The target is the phage tail assembly chaperone protein (E, or 41 or 14) from Alphaproteobacteria.

Target sequence: MNLPYSITTQTGTRIDFSFPLHDETGSPVQVNQLVTRLLGALDGEIRTLGEVSNGDVLQALAITLAARAAMIEAPLASSVPLIEQLLGRALRAASEGQRRQPTSGHA

Starting minibinder sequence: GVDEAALARELKRELARDREQHEDANLRFLREVMGLSEEEARRIIDEAADEVARAIDEDPLAALRAVREYGGVLGYLQQRMFELLEELERAQ

Backbone model:
Amino acid sequence: MNLPYSITTQTGTRIDFSFPLHDETGSPVQVNQLVTRLLGALDGEIRTLGEVSNGDVLQALAITLAARAAMIEAPLASSVPLIEQLLGRALRAASEGQRRQPTSGHA
Amino acid sequence: GVDEAALARELKRELARDREQHEDANLRFLREVMGLSEEEARRIIDEAADEVARAIDEDPLAALRAVREYGGVLGYLQQRMFELLEELERAQ
């Protein structure tokens, strides 16, 4: 099962993704909602900060993932293989994203 | 002073843009992940968008607070979409 998801770059290019969902996903709806809310919140904070490097954004996201995983009441070592699998699959899906023309809306 | 009419127009413009950019993905999610027919999925999206547009017109400041709470106009639209989906699933 895959999560279809689209973004629009700053230049107006739409990118369509198909992110694989884990076989034990509890709520695809909640995963979809969290992705949208996190991207929206991140975009808002980047605008507030003004000029933030892409490397700093990626580092912050990686630290956030690790910190959230540490909050789970289970040994972190048991979560690491799952986290690496989820991230690896998501990055592969992102690299296969389908770009659309910037003027696809036919204004 | 906030010009509420201008805010409403801006939010509705963003709604139209987000629909254009994201409707295919939302439609595919409802069909392929949640198992809806194309007709059911389109009806849910259209009804959610109509509800958001009406909320923007009725109280643009309250709508802006919802937009901020849900991570943008797309997040607000998806919130209504998934509430309608839950209602549909309960009726089945």
């Amino acid at each position: 099962m895959n999560l279809p998801y689209s973004i629009t770059t700053q230049t107006g290019t739409r990118i369509d993704f198909s992110f694989p969902l884990h076989d034990e996903t509890g709520s695809p709806v909640q995963v979809n909602q969290l992705v949208t809310r996190l991207l929206g919140a991140l975009d808002g904070e980047i605008r507030t900060l003004g000029e933030v490097s892409n490397g700093d954004v990626l580092q912050a996201l990686a630290i956030t993932l690790a910190a959230r995983a540490a909050m789970i009441e289970a040994p972190l070592a048991s979560s690491v293989p799952l986290i690496e699998q989820l991230l690896g699959r998501a990055l592969r899906a992102a690299s296969e994203g389908q770009r659309r023309q910037p003027t696809s809306g036919h204004a | 002073g906030v010009d509420e009419a201008a805010l409403a127009r801006e939010l509705k413009r963003e709604l139209a843009r987000d629909r254009e950019q994201h409707e295919d993905a939302n439609l595919r999610f409802l069909r392929e992940v949640m198992g809806l027919s194309e007709e059911e999925a389109r009806r849910i999206i259209d009804e959610a968008a109509d509800e958001v547009a009406r909320a923007i017109d009725e109280d643009p400041l309250a709508a802006l607070r919802a937009v901020r709470e849900y991570g943008g106009v797309l997040g607000y639209l998806q919130q209504r979409m998934f509430e309608l989906l839950e209602e549909l699933e309960r009726a089945q």

All structures and changes in binding described here are computed, not measured.

## Design 1: H22→N and G71→A

When H22→N and G71→A are introduced into the binder, the predicted complex is tighter. In a binder loop, G71 only grazes the target, whereas alanine's methyl group rests against target R37, G40 and A41. In helix 1, N22 loses the hydrogen bond that histidine makes to the backbone of target S6. Alanine seems the likelier source of the gain, though neither change is tested alone. Both carry forward in the current lead.

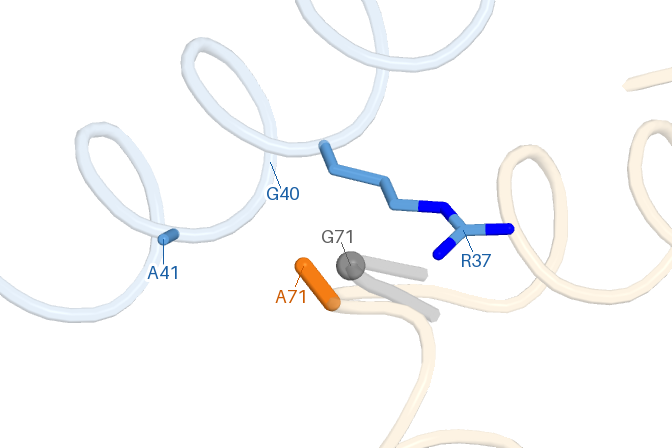
G71→A beside target R37, G40 and A41, with the old side chain gray, the new one orange and target residues blue. Here and below, any dashes link polar atoms that lie close in one sampled model; some don't hold up in repeat predictions, and the text doesn't count them.

## Design 2: R28→F

Were the current lead to take on R28→F, the result would be a large predicted loss of binding. R28, in helix 1, lies against target P4. With phenylalanine the binder cannot be placed reliably, perhaps because a rigid ring fits less well here than arginine's flexible chain.

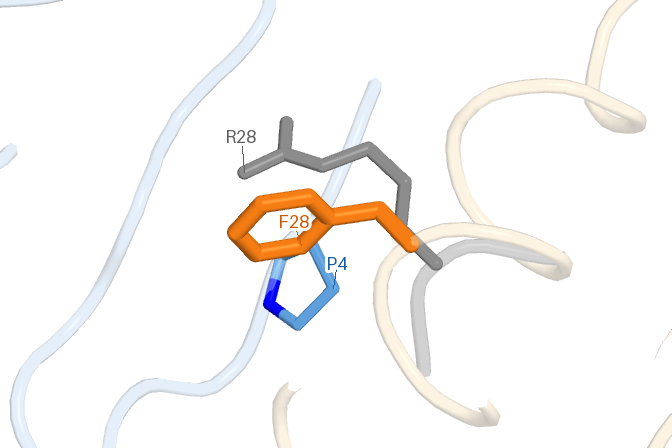
R28→F beside target P4.

## Design 3: F82→L

The F82→L variant is expected to bind far less avidly than the current lead. From helix 4, F82 covers V29, N32 and Q33 on a target helix. Leucine is also hydrophobic, yet no dependable binding arrangement emerges, suggesting that the ring's size and flat shape matter.

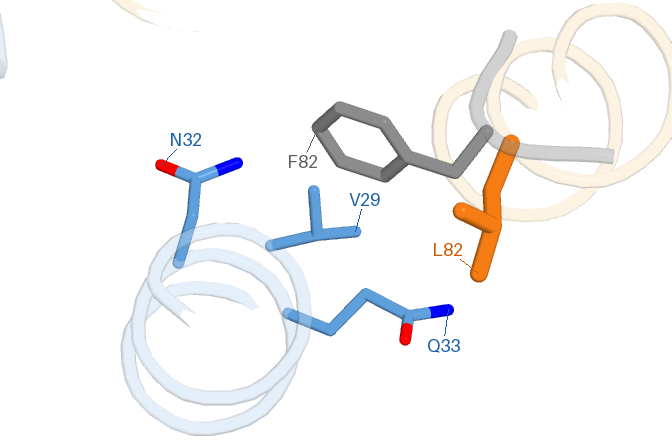
F82→L with target V29, N32 and Q33.

## Design 4: F82→Y

With F82→Y, the modelled complex is much weaker than the current lead's. Tyrosine keeps the ring, but the binder's position becomes uncertain. The added hydroxyl may lack room or a hydrogen-bond partner among target V29, N32 and Q33.

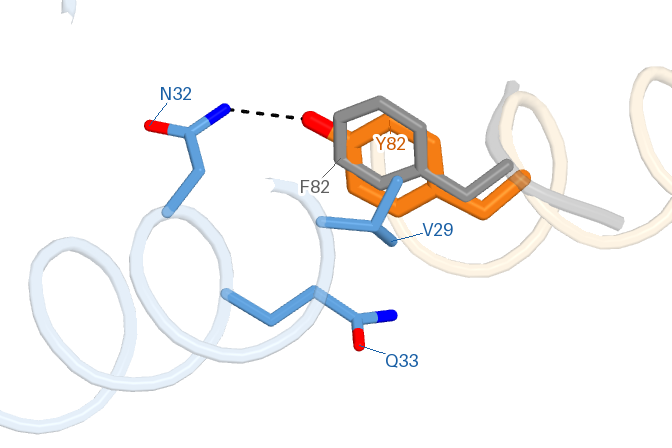
F82→Y with target V29, N32 and Q33.

## Design 5: A71→V

Giving the current lead A71→V would bring a large loss of predicted binding. Valine still meets target R37 and A41 but loses alanine's contact with G40. Elsewhere, binder D24 loses its salt bridge to target R14, and binder F82 parts from target N32. A branched side chain may be too bulky for the loop's close approach to the target helix.

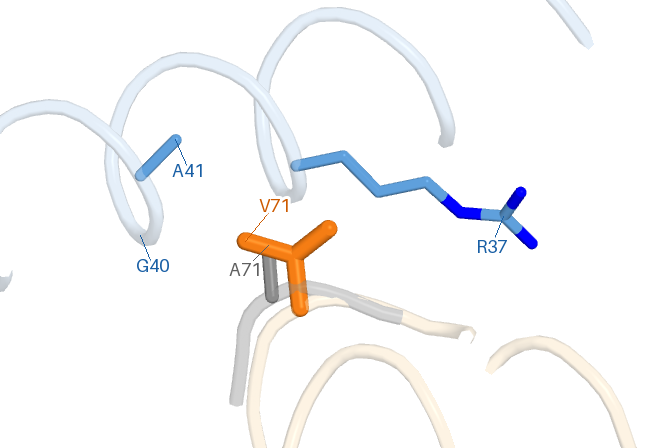
A71→V beside target R37, G40 and A41.

## Design 6: Q79→M and F82→Y

The variant with Q79→M and F82→Y is predicted to bind far less avidly than the current lead. Q79, in helix 4, hydrogen-bonds to target Q33 and R37, a role methionine is poorly equipped to fill. The new interface is unresolved, and since F82→Y is very costly alone, methionine's share is unknown.

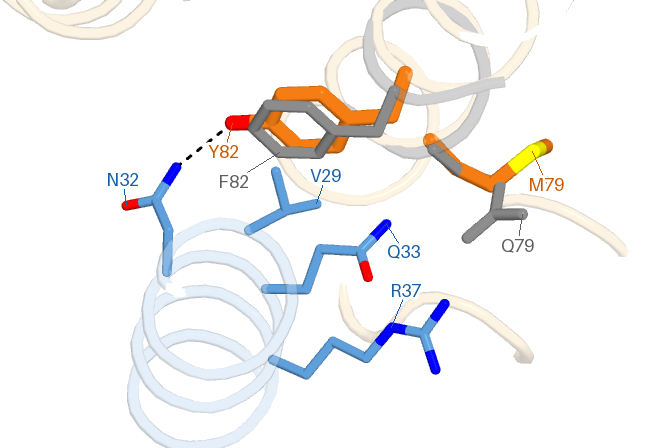
Q79→M and F82→Y with target V29, N32, Q33 and R37.

## Design 7: F29→I

When F29→I enters the current lead, the computed complex is much weaker. F29, in helix 1, bridges the target's strand residues L3 and P4 and its helix residues P28, V29 and N32. The variant has no clear placement, and the shorter, branched isoleucine probably cannot span both surfaces.

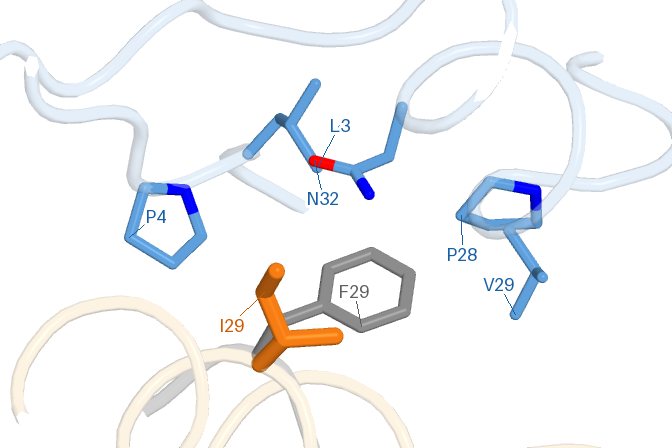
F29→I among target L3, P4, P28, V29 and N32.

## Design 8: R28→V

Were the current lead to adopt R28→V, predicted binding would fall. Valine keeps the contact with target P4, and binder Q21 gains a backbone hydrogen bond to target R14. However, binder D24 loses its salt bridge to R14, and binder F82 its contact with target N32. The cost may come from a shift across the interface.

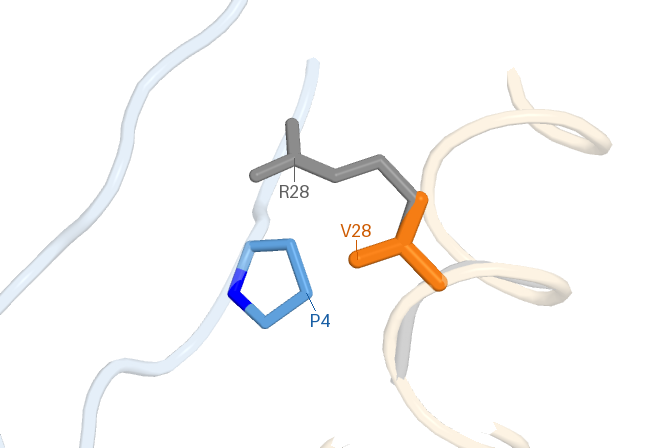
R28→V beside target P4.

## Design 9: D24→E and F82→Y

The variant combining D24→E and F82→Y is expected to bind much less tightly than the current lead. Glutamate keeps the charge that pairs D24, in helix 1, with target R14, but the structure is too uncertain to show whether that bridge survives. F82→Y alone could account for the loss.

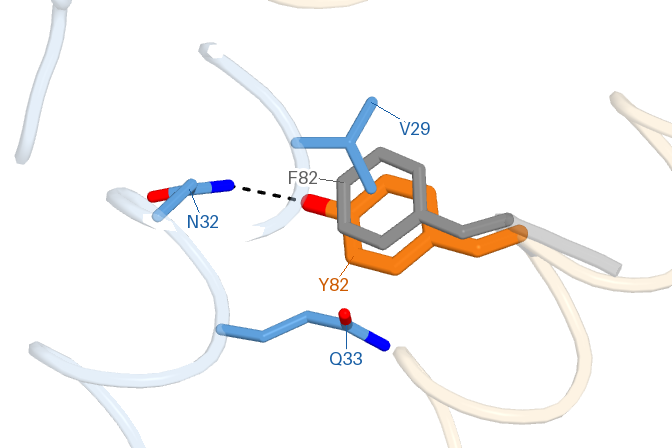
F82→Y beside target V29, N32 and Q33.

## Design 10: F29→Y

With F29→Y in place, the predicted complex is far weaker than the current lead's. No trustworthy docking emerges. Phenylalanine's site, lined by target L3, P4, P28 and V29, is largely nonpolar, so a hydroxyl may crowd it or be costly to bury.

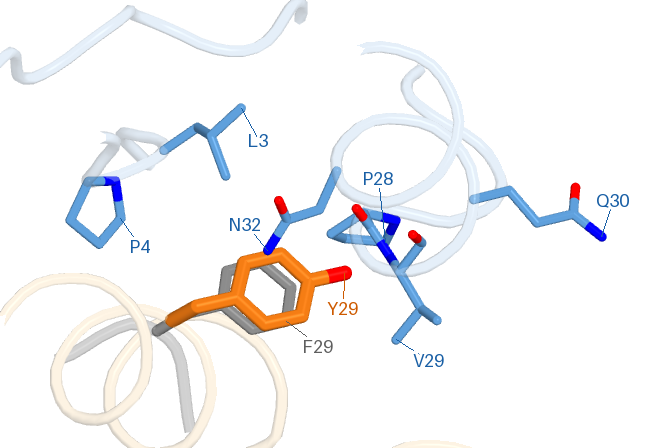
F29→Y, laid onto the earlier design's pose, with target L3, P4, P28, V29, Q30 and N32.

## Design 11: Q78→L and F82→A

Adding Q78→L and F82→A to the current lead would sharply reduce modelled binding. In helix 4, leucine still touches target T36 but cannot make glutamine's hydrogen bond to it. A82 scarcely reaches target V29 and Q33, which the ring covers. Binder Q21 trades its hydrogen bond to target T8 for a backbone one to R14, and binder D24's salt bridge disappears. Either change could contribute.

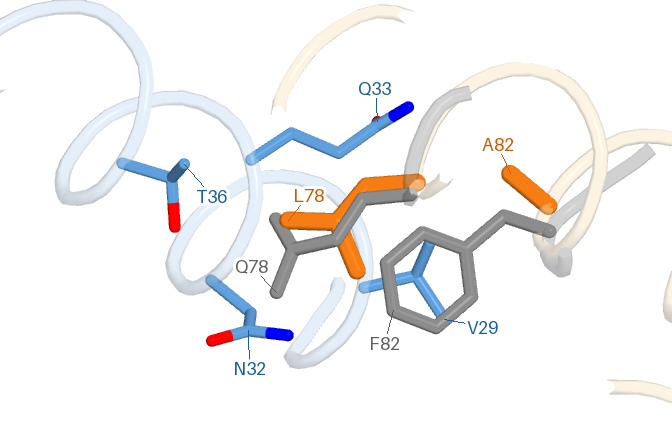
Q78→L and F82→A with target V29, N32, Q33 and T36.

## Design 12: Y70→K and L74→E

The variant with Y70→K and L74→E is predicted to bind less avidly than the current lead. Y70, in helix 3, leans against target R37, and lysine instead puts a positive charge near that arginine. In helix 4, E74 keeps leucine's contact with target T36 and adds a hydrogen bond to target Y5. Charge repulsion and the loss of binder D24's salt bridge may outweigh this bond and the new contacts from binder Q21 and Q78.

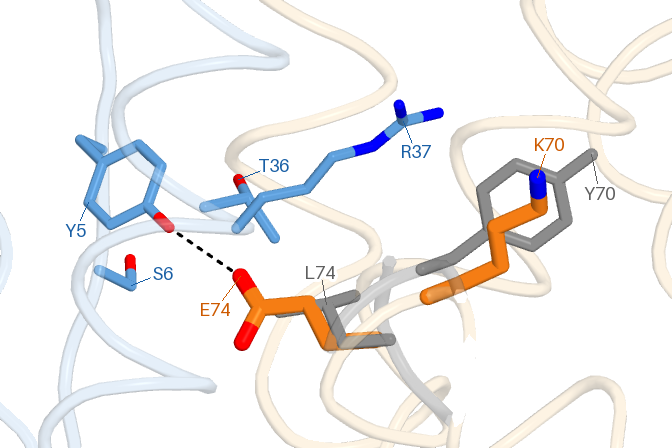
Y70→K and L74→E with target Y5, S6, T36 and R37.

## Design 13: E20→L and G75→Y

When E20→L and G75→Y are introduced, the computed complex is much weaker than the current lead's. Leucine's side chain cannot reproduce the hydrogen bond from E20, in helix 1, to target T103. G75, in helix 4, just brushes target T36 and may have no space for a ring. The binding geometry is uncertain, and the effects cannot be separated.

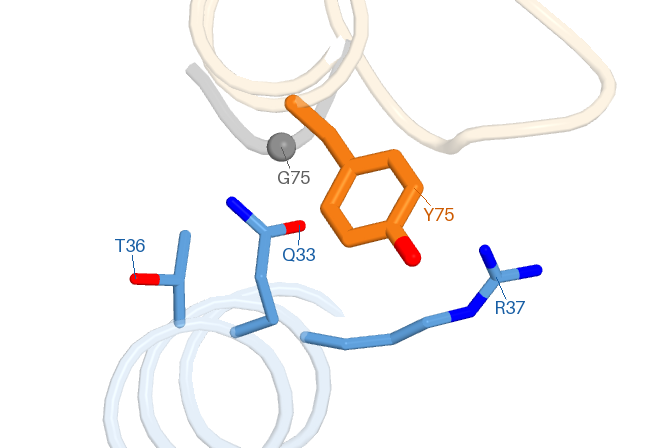
G75→Y beside target Q33, T36 and R37.

## Design 14: E20→T

Were the current lead to take on E20→T, predicted binding would drop steeply. The hydrogen bond to target T103 goes, while binder T20 and Q21 gain backbone hydrogen bonds to target R14. Glutamate's reach or charge may matter, but the contacts do not explain so large a loss.

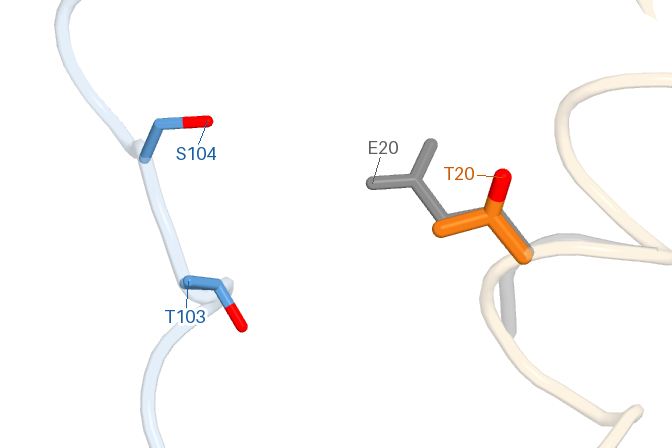
E20→T with target T103 and S104.

## Design 15: N22→Q

The N22→Q variant is expected to bind more avidly than the current lead. Asparagine hardly reaches target S6. Glutamine, a methylene longer, lies against target Y5 and S6 and restores the hydrogen bond to the S6 backbone. Neighboring binder Q21 also bonds to that backbone and settles against target S6 and I7, giving up its packing against T8. The extra reach seems to let the amide engage the target strand. Q22 joins A71 in the current lead.

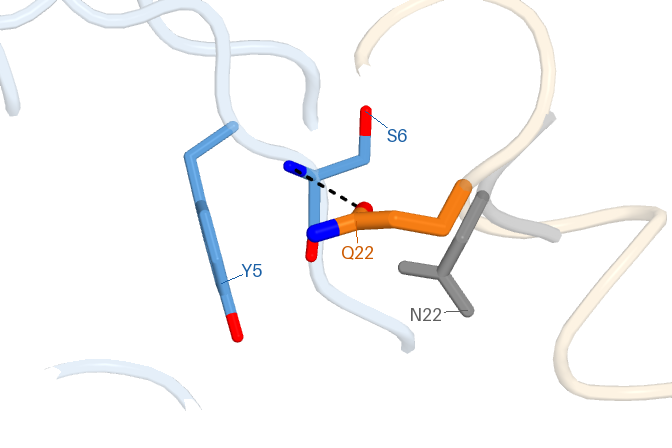
N22→Q beside target Y5 and S6.

## Design 16: L74→S

Once L74→S is introduced, the modelled complex is far weaker than the current lead's. Leucine rests on target T36, which the small, polar serine only skims. Binder Q21 also shifts from target S6 and I7 back toward T8. A new salt bridge from binder D24 to target R100 apparently cannot make up for the lost packing.

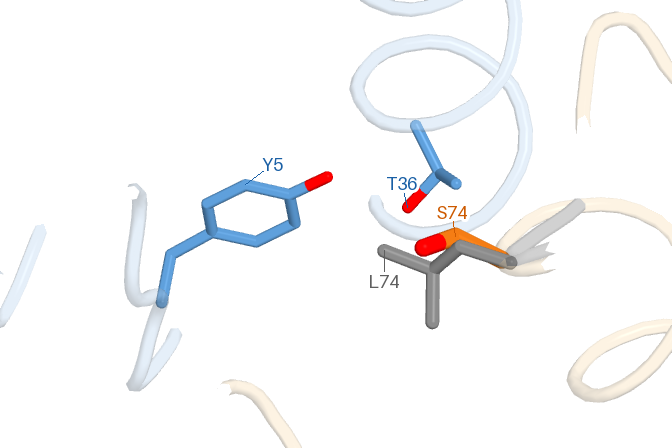
L74→S with target Y5 and T36.

## Design 17: F29→N

Putting F29→N into the current lead would cause a large loss of computed binding. The binder has no well-defined position on the target. Asparagine is probably too small and polar to replace the ring between the target's strand and helix.

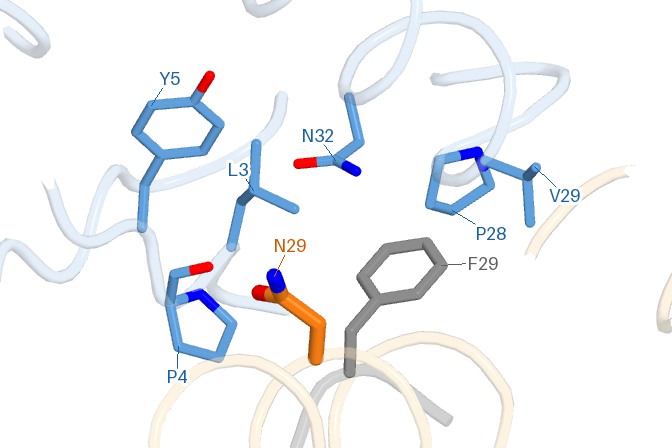
F29→N among target L3, P4, Y5, P28, V29 and N32.

## Design 18: Y70→L

The Y70→L variant is predicted to bind far less avidly than the current lead. Its contacts cannot be read with confidence. Leucine brings no charge to repel target R37, so the loss suggests that tyrosine itself matters, perhaps because an aromatic face suits arginine's flat, charged group.

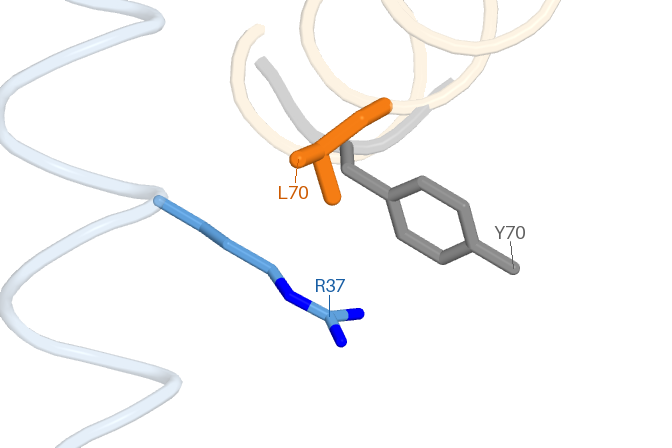
Y70→L, laid onto the earlier design's pose, beside target R37.

## Design 19: A25→Q and F82→Y

When A25→Q and F82→Y are combined, the predicted complex is much weaker than the current lead's. A25, in helix 1, sits against target P4 and Y5, where glutamine may be too large. No reliable structure confirms this, and F82→Y alone already produces a large loss.

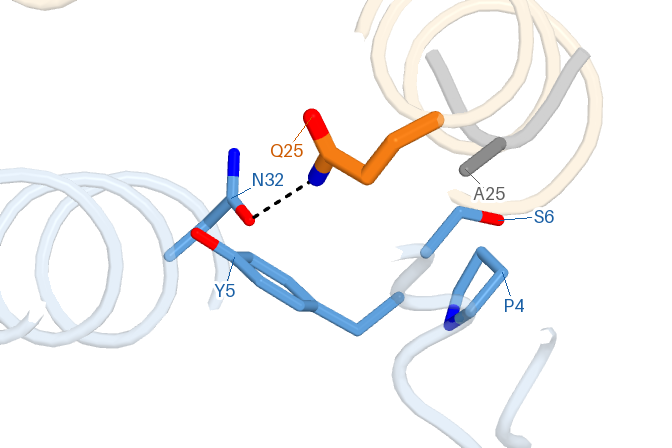
A25→Q with target P4, Y5, S6 and N32.

## The final design

Design 15 is the best overall. It differs from the start by H22→Q and G71→A and is predicted to bind far better, with a confidently modelled interface.

Final sequence: GVDEAALARELKRELARDREQQEDANLRFLREVMGLSEEEARRIIDEAADEVARAIDEDPLAALRAVREYAGVLGYLQQRMFELLEELERAQ

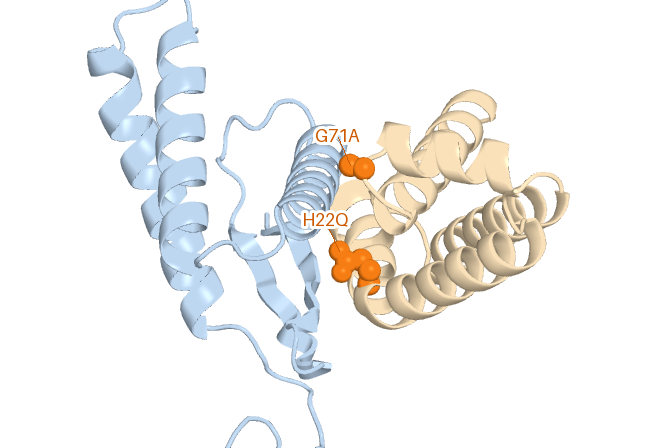
The final complex, with the target pale blue, the binder pale orange and side chains that differ from the start as orange spheres.

## What this target wants from a binder

The predictions favor a binder that engages both the target's N-terminal strand and its helical surface from P28 to A41. Phenylalanine is preferred at binder position 29, between strand and helix, and at 82, over target V29, N32 and Q33. Smaller side chains and even tyrosine fare much worse at both.

Along the target helix, the models favor binder Y70 against target R37, a small alanine at 71 against target G40 and A41, and leucine at 74 on target T36. Binder Q78 and Q79 supply hydrogen bonds, though neither is tested alone. Along the strand, glutamine at binder position 22 reaches the target S6 backbone alongside binder Q21, while binder A25 and R28 cover target P4.

The predictions argue against valine at binder position 71, serine at 74, leucine at 70, threonine in place of E20, and phenylalanine or valine in place of R28. A positive charge at 70 and bulk at 25 or 75 are also suspect, though seen only in paired changes. A new hydrogen bond or salt bridge does not ensure better predicted binding when existing contacts are lost in exchange.